Nanobody mutations against the Gallaecimonas VanY/endolysin-type D,D-carboxypeptidase (peptidase M15B and M15C)

The target is the Peptidase M15B and M15C, D,D-carboxypeptidase VanY/endolysin protein from Gallaecimonas, possibly one domain of it.

Target sequence: MSDFSSDSWPDLVLTGRYVGHLRDLGGQRLAAATASAFETLQAAARKDGFALTIASSFRDFERQEQIFSGKWRGVRPVHDDAGRPLDLAAMSDEQKLLAILRFSALPGASRHHWGTDLDLYCARAQGSAPLGLTPQEYGPGGSQHDFALWLRDAAPGFDFFLPYDQDRGGVAVEPWHLSYAPQAVPLLKRLSVGKLADTLNYGQVTGREVIVPRLEELMARFITNVSEP

Starting nanobody, the first template: QVQLVESGGGLVQAGGSLRLSCAASGSISSIYSMGWYRQAPGKQRELVAVINREGRTLYADSVEGRSTISSDNAKNTVYLQLSSLKPEDTAVYYCNAEILPPGSTPIYYEYWGQGTQVTVSS

Co-folded model of the target and the binder:
Amino acid sequence: MSDFSSDSWPDLVLTGRYVGHLRDLGGQRLAAATASAFETLQAAARKDGFALTIASSFRDFERQEQIFSGKWRGVRPVHDDAGRPLDLAAMSDEQKLLAILRFSALPGASRHHWGTDLDLYCARAQGSAPLGLTPQEYGPGGSQHDFALWLRDAAPGFDFFLPYDQDRGGVAVEPWHLSYAPQAVPLLKRLSVGKLADTLNYGQVTGREVIVPRLEELMARFITNVSEP
Amino acid sequence: QVQLVESGGGLVQAGGSLRLSCAASGSISSIYSMGWYRQAPGKQRELVAVINREGRTLYADSVEGRSTISSDNAKNTVYLQLSSLKPEDTAVYYCNAEILPPGSTPIYYEYWGQGTQVTVSS
Repeated sequence: MSDFSSDSWPDLVLTGRYVGHLRDLGGQRLAAATASAFETLQAAARKDGFALTIASSFRDFERQEQIFSGKWRGVRPVHDDAGRPLDLAAMSDEQKLLAILRFSALPGASRHHWGTDLDLYCARAQGSAPLGLTPQEYGPGGSQHDFALWLRDAAPGFDFFLPYDQDRGGVAVEPWHLSYAPQAVPLLKRLSVGKLADTLNYGQVTGREVIVPRLEELMARFITNVSEP
Repeated sequence: QVQLVESGGGLVQAGGSLRLSCAASGSISSIYSMGWYRQAPGKQRELVAVINREGRTLYADSVEGRSTISSDNAKNTVYLQLSSLKPEDTAVYYCNAEILPPGSTPIYYEYWGQGTQVTVSS
């Protein structure tokens, strides 16, 4: 009974450090109820001519830490809103942190950690072209635009919402990103500054000396600053 | 499609050195970074080292100071020099290539080699 309610899941789920609630779905991992809801959405998409496909789903703590530290150290690029690479050497640590968080979650704070969140595209519209997950692909004139409009309109009927549906000064708009509200909303309420600080220290996350003193601000700006389903 | 061919694995005595090579071919223009992961028996695959096209590197703590990753971008080949080898470095070492599309998301398309065995004897 309790396996459908995310309230009963261990706290390690919040930070991407637990996988016992996940099921495999074609090489992607999702919480079971999220996977079932996705399959229903996918069937509806097919009836409307869209080949609904998962670009990414569950991401564990270690993978998110690798992405974040790669950006912090300049191994991975950090871009501005126009998609241009930023010169991190010219930025303070605080400026660098905010630029990274515009497009990438702190390790331990990614919604992908929960198994409730998906990045989606239409495989028919994409063909063999590599998917970039860019606003241009999903906006007017882009190959994913018709799919993006369909997804936004259809998602609420299947209990999904778009947490980054408009720019609220936190994470940039992500028209590809759906979240399963019945499981994700309670999990977000359980995440706290204390749990996140503990997790950053556990992982010895690069930049934590800059991050931890600001976690209340960062939580408010980048983590809880999402749309309401 | 990207193909990755590893070479240079084998048996080495503790304290010794080994150099691994990984050559990429196919649709290589979109590769942003290449690197090495390893998997010991009964353990999860773990990062060893990554280098990007600008030559910037990231090392796992377990090998920092004992490994050097380098690249020859003209040949699309990445090298991992391992030194001061220990029995706990015994693993299958996998080459990895990541395609980092431009844009906002940290989604990475990646390719893997077949793996090369490194065995460090006492």

Structures and outcomes alike are computed, not measured: a change in binding here means a change in how a structure prediction model scores the variant's interface. Residues are numbered sequentially along each chain, so the nanobody numbers do not follow an antibody scheme.

The first mutant carries L58T, in CDR2 of the nanobody, and its predicted binding is weaker than the template's. In the template, Leu58 packs against target Arg73. The model does not place the mutant's interface with confidence, so the contacts of Thr58 cannot be read. A likely reason is size: threonine is smaller and more polar than leucine, and offers less greasy surface to lay along the arginine. The template stays as it was.

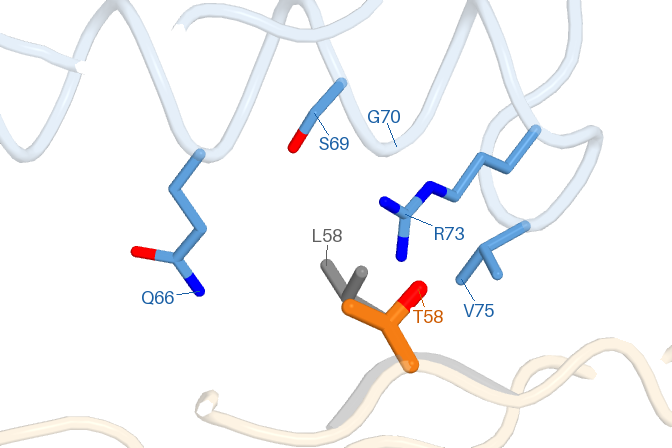
Close-up of L58T laid onto the earlier design's pose, with the old side chain in gray, the new one in orange and target residues Gln66, Ser69, Gly70, Arg73 and Val75 in blue. In every panel, a dashed line is a polar contact in that particular model; the discussion ignores those that don't recur across predictions.

The next mutant combines L58Y in CDR2 with Y109M in CDR3, and the pair scores below the template. Leu58 packs on target Arg73, while Tyr109 packs on target Leu131 and hydrogen-bonds to its backbone. Neither new side chain has a dependable placement. Methionine cannot replace the hydrogen bond of the tyrosine hydroxyl, which may account for part of the loss, but the two mutations come together and their shares cannot be separated. The template is unchanged.

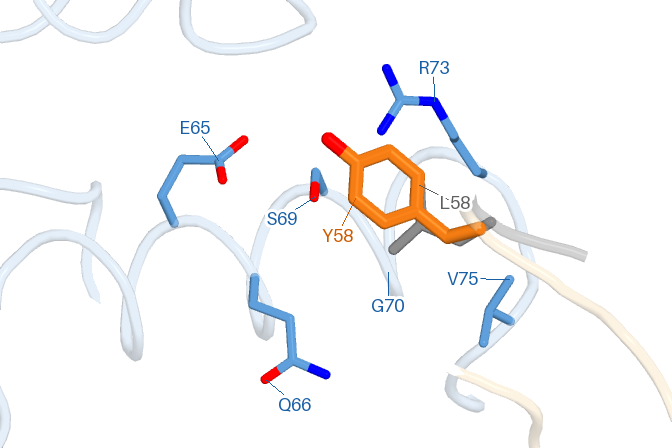
Close-up of L58Y with target residues Glu65, Gln66, Ser69, Gly70, Arg73 and Val75.

Y32V, in CDR1, is expected to reduce affinity. Tyr32 of the template hydrogen-bonds to the backbone of target Val75 and packs on target Pro77. The new contacts are too uncertain to describe, but valine has no polar group in its side chain, so it cannot make that hydrogen bond, and it is smaller than tyrosine as well. That probably explains the drop. Tyr32 is kept.

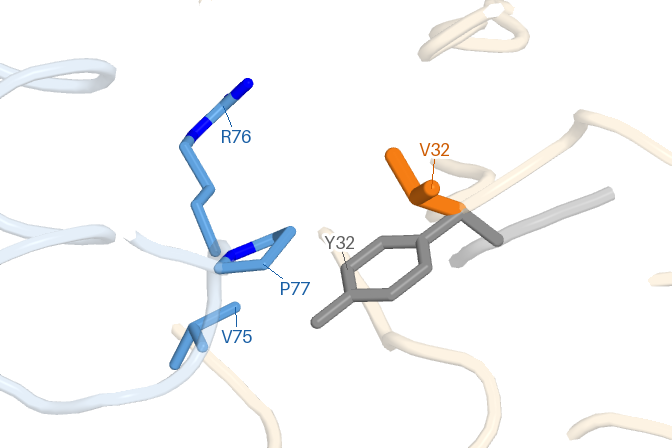
Close-up of Y32V with target residues Val75, Arg76 and Pro77.

The following mutant changes two neighbors in CDR3, Y108S and Y109H, and predicted affinity stays about level with the template. Tyr108 packs on target Ile67 and Arg76; Tyr109 packs on target Leu131 and hydrogen-bonds to its backbone. With no reliable pose for Ser108 or His109, the contacts do not explain why so much aromatic surface can go at so little predicted cost. Histidine is still an aromatic ring able to hydrogen-bond, which may help, but nothing here isolates it. The mutations are not carried forward.

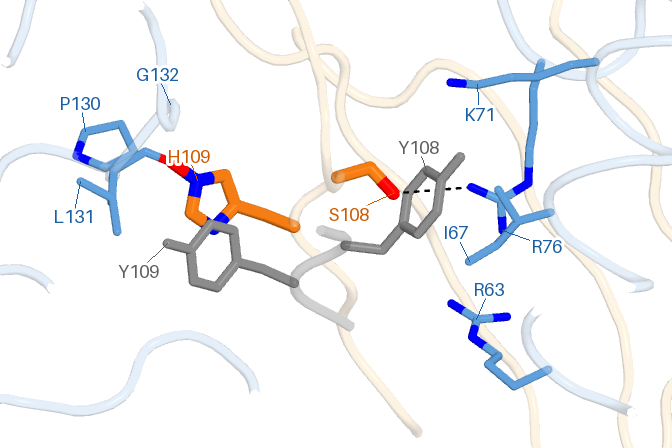
Close-up of Y108S and Y109H with target residues Arg63, Ile67, Lys71, Arg76, Pro130, Leu131 and Gly132.

R56W in CDR2 and G103Y in CDR3 are made together, and the predicted effect is negative. Arg56 packs on target Gly74 and Val75, and Gly103 has only light contact with target His79 and Thr134. The positions of Trp56 and Tyr103 are not resolved. Both mutations add a bulky aromatic ring, one of them where there was no side chain at all, so crowding is a reasonable guess, though either could be responsible. The template remains.

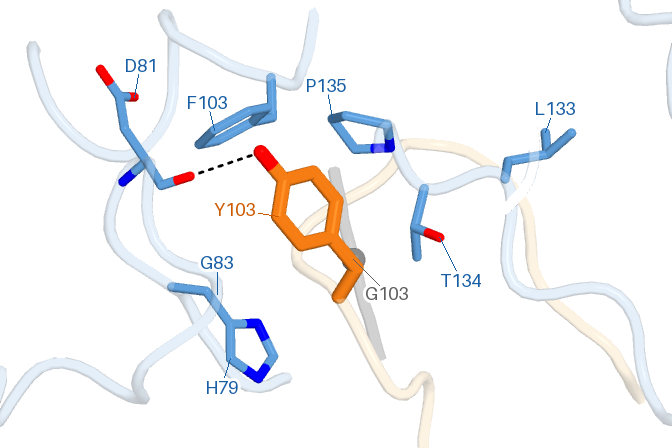
Close-up of G103Y with target residues His79, Asp81, Gly83, Phe103, Leu133, Thr134 and Pro135.

Another pair, R56Y in CDR2 and I107Y in CDR3, also gives weaker predicted binding. Arg56 packs on target Gly74 and Val75, and Ile107 packs on target Leu133. The mutant's contacts cannot be read with any confidence. Tyrosine is larger and more polar than isoleucine, which may suit the greasy contact with Leu133 less well, but the change at Arg56 could matter just as much. The template carries on unaltered.

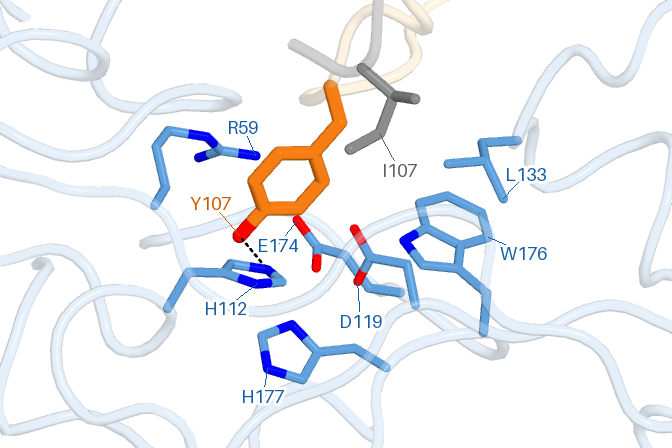
Close-up of I107Y with target residues Arg59, His112, Asp119, Leu133, Glu174, Trp176 and His177.

P106H, in CDR3, scores far above the template. Pro106 packs only on target Ile67, whereas His106 packs on target Phe103, Leu133, Glu174 and Trp176. Around it, the nanobody's Val50 now packs on target Val75, Ser104 on Gly132 and Thr105 on His79, while Tyr108 gives up Ile67. The gain plausibly comes from an aromatic, polar ring that suits a mixed site of greasy, aromatic and acidic residues better than proline does. This mutant becomes the template.

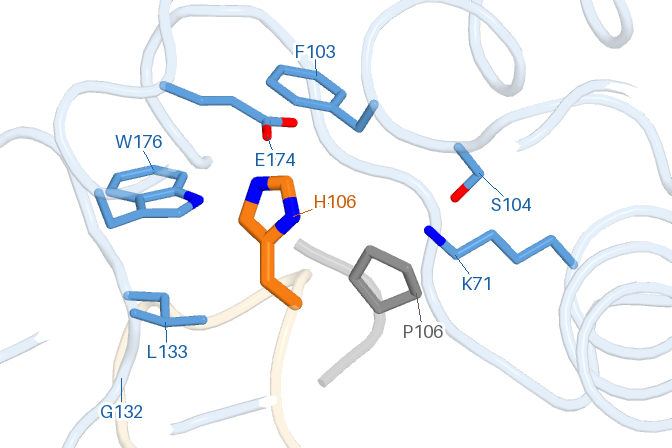
Close-up of P106H with target residues Lys71, Phe103, Ser104, Gly132, Leu133, Glu174 and Trp176.

The next mutant pairs R56L in CDR2 with H106M in CDR3, and predicted affinity falls. Arg56 packs on target Gly74 in the new template, while Leu56 makes only slight contact with Gly74 and Val75. His106 touches target Phe103, Leu133, Glu174 and Trp176; Met106 keeps Glu174 and Trp176 but loses the other two. Methionine is flexible and not aromatic, which may make it a poorer partner for this site, though the loss cannot be assigned to it alone. His106 and Arg56 stay.

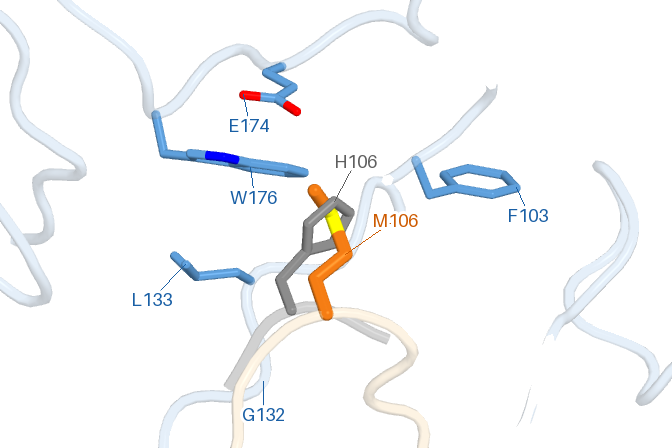
Close-up of H106M with target residues Phe103, Gly132, Leu133, Glu174 and Trp176.

L58E in CDR2 together with Y108F in CDR3 is expected to reduce affinity strongly. Leu58 has light contact with target Gln66, Gly70, Arg73 and Val75, and Tyr108 packs on target Arg76. On paper the mutant gains: Glu58 forms a salt bridge with target Arg73 and a hydrogen bond to Ser69, Arg56 hydrogen-bonds to the backbone of Gly74, and Phe108 packs on Leu133. Against that, His106 loses Leu133 and Ile107 loses Gly132. These contacts do not fully explain so large a drop, and the two mutations are not separated. The template does not change.

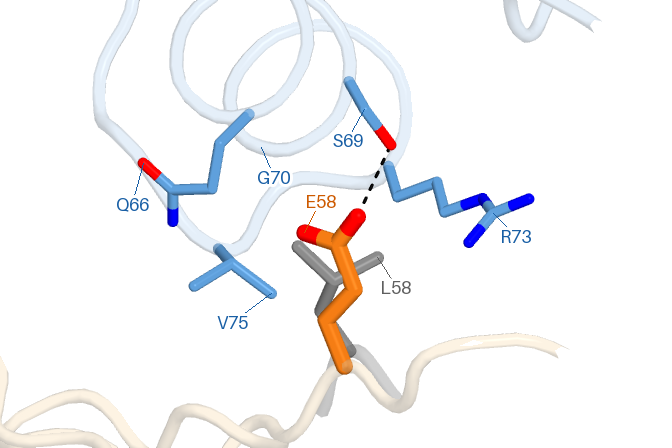
Close-up of L58E with target residues Gln66, Ser69, Gly70, Arg73 and Val75.

I107S, a single mutation in CDR3, gives weaker predicted binding. Ile107 packs on target Gly132 and Leu133, and Ser107 holds no steady contact with the target. The simplest reading is that a small, polar side chain cannot replace the greasy surface isoleucine lays against Leu133. Ile107 is retained.

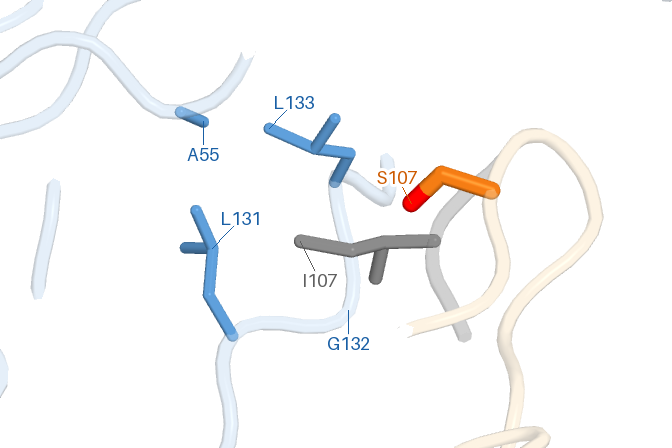
Close-up of I107S with target residues Ala55, Leu131, Gly132 and Leu133.

T105S and Y108F, both in CDR3, come together, and predicted binding is stronger. Thr105 packs on target His79; Ser105 hydrogen-bonds to His79, packs on Phe103 and makes a backbone hydrogen bond to Lys71. Tyr108 packs on target Arg76, and Phe108 packs on both Arg76 and Pro77. Nearby, the nanobody's Ser104 gains a backbone hydrogen bond to His79, and His106 gains one from its side chain to the backbone of Phe103. Serine keeps threonine's hydroxyl with less bulk, which may let the loop sit closer, but the pair shares the credit. Both mutations enter the template.

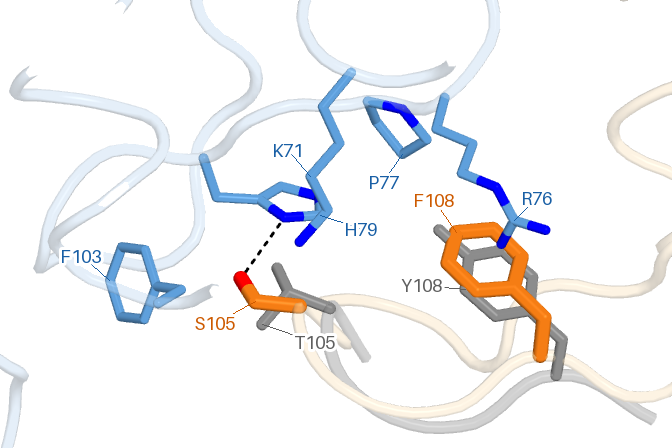
Close-up of T105S and Y108F with target residues Lys71, Arg76, Pro77, His79 and Phe103.

N52Y in CDR2 and L100F in CDR3 form the next mutant, which scores far below the template. Asn52 hydrogen-bonds to the backbone of target Gly74 and Val75 and packs on Val75, while Leu100 packs on target Pro77. The mutant's own contacts remain unclear. Tyrosine is much bulkier than asparagine and lacks its amide, so it probably cannot take over the same hydrogen bonds; how much L100F adds to the loss is unknown. The template keeps Asn52 and Leu100.

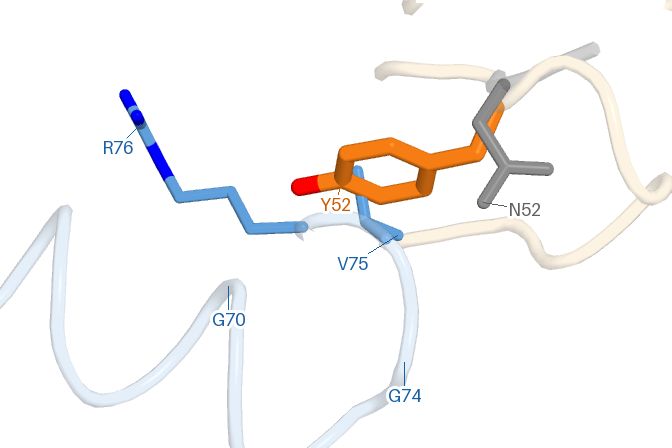
Close-up of N52Y laid onto the earlier design's pose, with target residues Gly70, Gly74, Val75 and Arg76.

With Y32N, in CDR1, predicted affinity rises. Tyr32 in this template packs on target Arg76 and Pro77, and Asn32 instead hydrogen-bonds to the backbone of Val75. Some contacts disappear elsewhere: Phe108 no longer packs on Pro77, nor Tyr109 on Leu131. The gain therefore seems to rest on a compact polar side chain that can satisfy the target's backbone, which fits the earlier loss with valine. Asn32 joins the template.

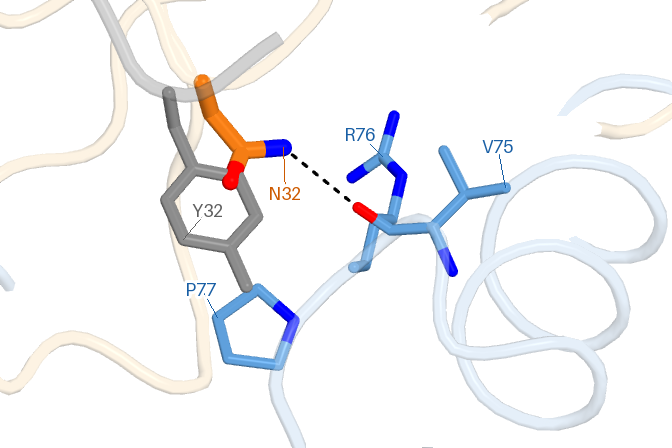
Close-up of Y32N with target residues Val75, Arg76 and Pro77.

For Y109R, in CDR3, the predicted effect is strongly negative. Tyr109 hydrogen-bonds to the backbone of target Leu131, and Arg109 has no trustworthy placement. Arginine can form hydrogen bonds too, so losing that ability is not the explanation; more likely its long, charged side chain suits the spot beside Leu131 poorly. Tyr109 stays.

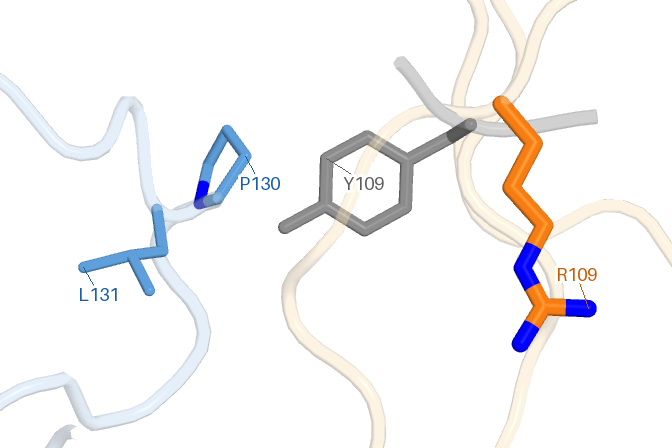
Close-up of Y109R with target residues Pro130 and Leu131.

E98L, in CDR3, is expected to reduce affinity by a wide margin. Glu98 forms salt bridges with target Arg63 and Arg76. The model gives no firm pose for Leu98, but leucine carries no charge and cannot pair with either arginine, which probably accounts for much of the loss. Glu98 remains in the template.

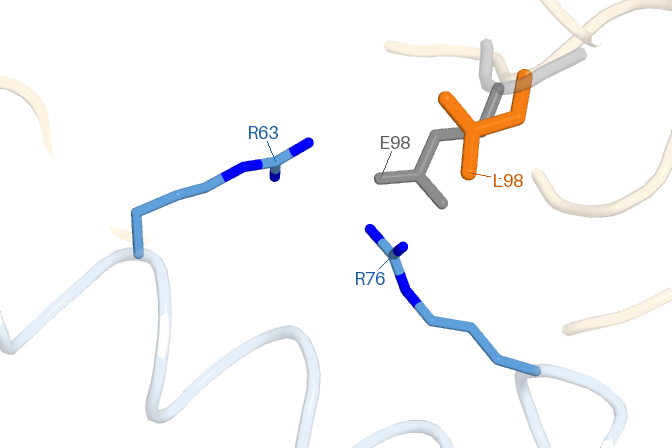
Close-up of E98L laid onto the earlier design's pose, with target residues Arg63 and Arg76.

The best design overall is therefore the template with P106H, T105S, Y108F and Y32N, and its predicted binding is far stronger than that of the starting nanobody.

Best design: QVQLVESGGGLVQAGGSLRLSCAASGSISSINSMGWYRQAPGKQRELVAVINREGRTLYADSVEGRSTISSDNAKNTVYLQLSSLKPEDTAVYYCNAEILPPGSSHIFYEYWGQGTQVTVSS

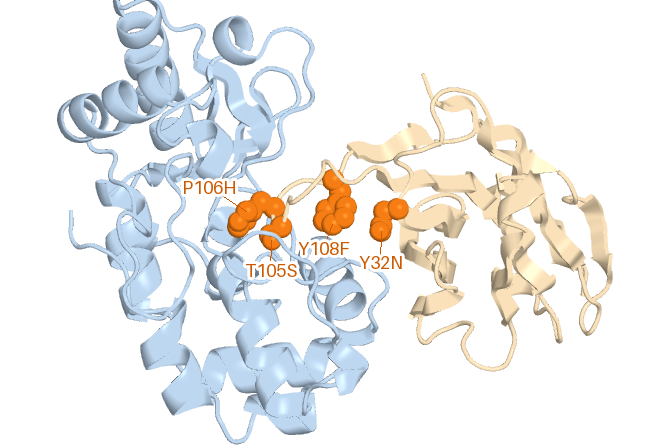
The whole final complex, with the target in pale blue, the nanobody in pale orange and the side chains that differ from the start as orange spheres.

Taken together, the predictions favor a nanobody that matches each part of this site with its own chemistry. The target's arginines, Arg63 and Arg76, want an acid: Glu98 pairs with both, and replacing it with leucine costs a great deal. The loop from Gly74 to Pro77 wants compact polar side chains that reach its backbone. Asn32 does this, valine at the same position does not, and Asn52 looks important too, though it was changed only alongside Leu100.

The site formed by Phe103, Leu133, Glu174 and Trp176 favors histidine at position 106 over proline, and probably over methionine, which was tried only with a second mutation. Beside it, Ile107 should stay greasy, since serine alone weakens predicted binding. Serine at 105 looks useful next to His79, but its benefit is not separated from that of Phe108. Position 108 itself is unsettled: phenylalanine appears in one stronger pair and one much weaker one, and serine in a pair that changes little.

Leu58 is best left alone. Threonine weakens predicted binding by itself, and tyrosine and glutamate do so in pairs, the latter despite a new salt bridge. At 109, arginine is to be avoided, while histidine may be tolerated. Every change at Arg56 came in a weaker pair, so keeping it is the cautious choice, not a proven need. More broadly, a new contact is no guarantee of a better score, and existing hydrogen bonds and charge pairs deserve protection before bulk is added.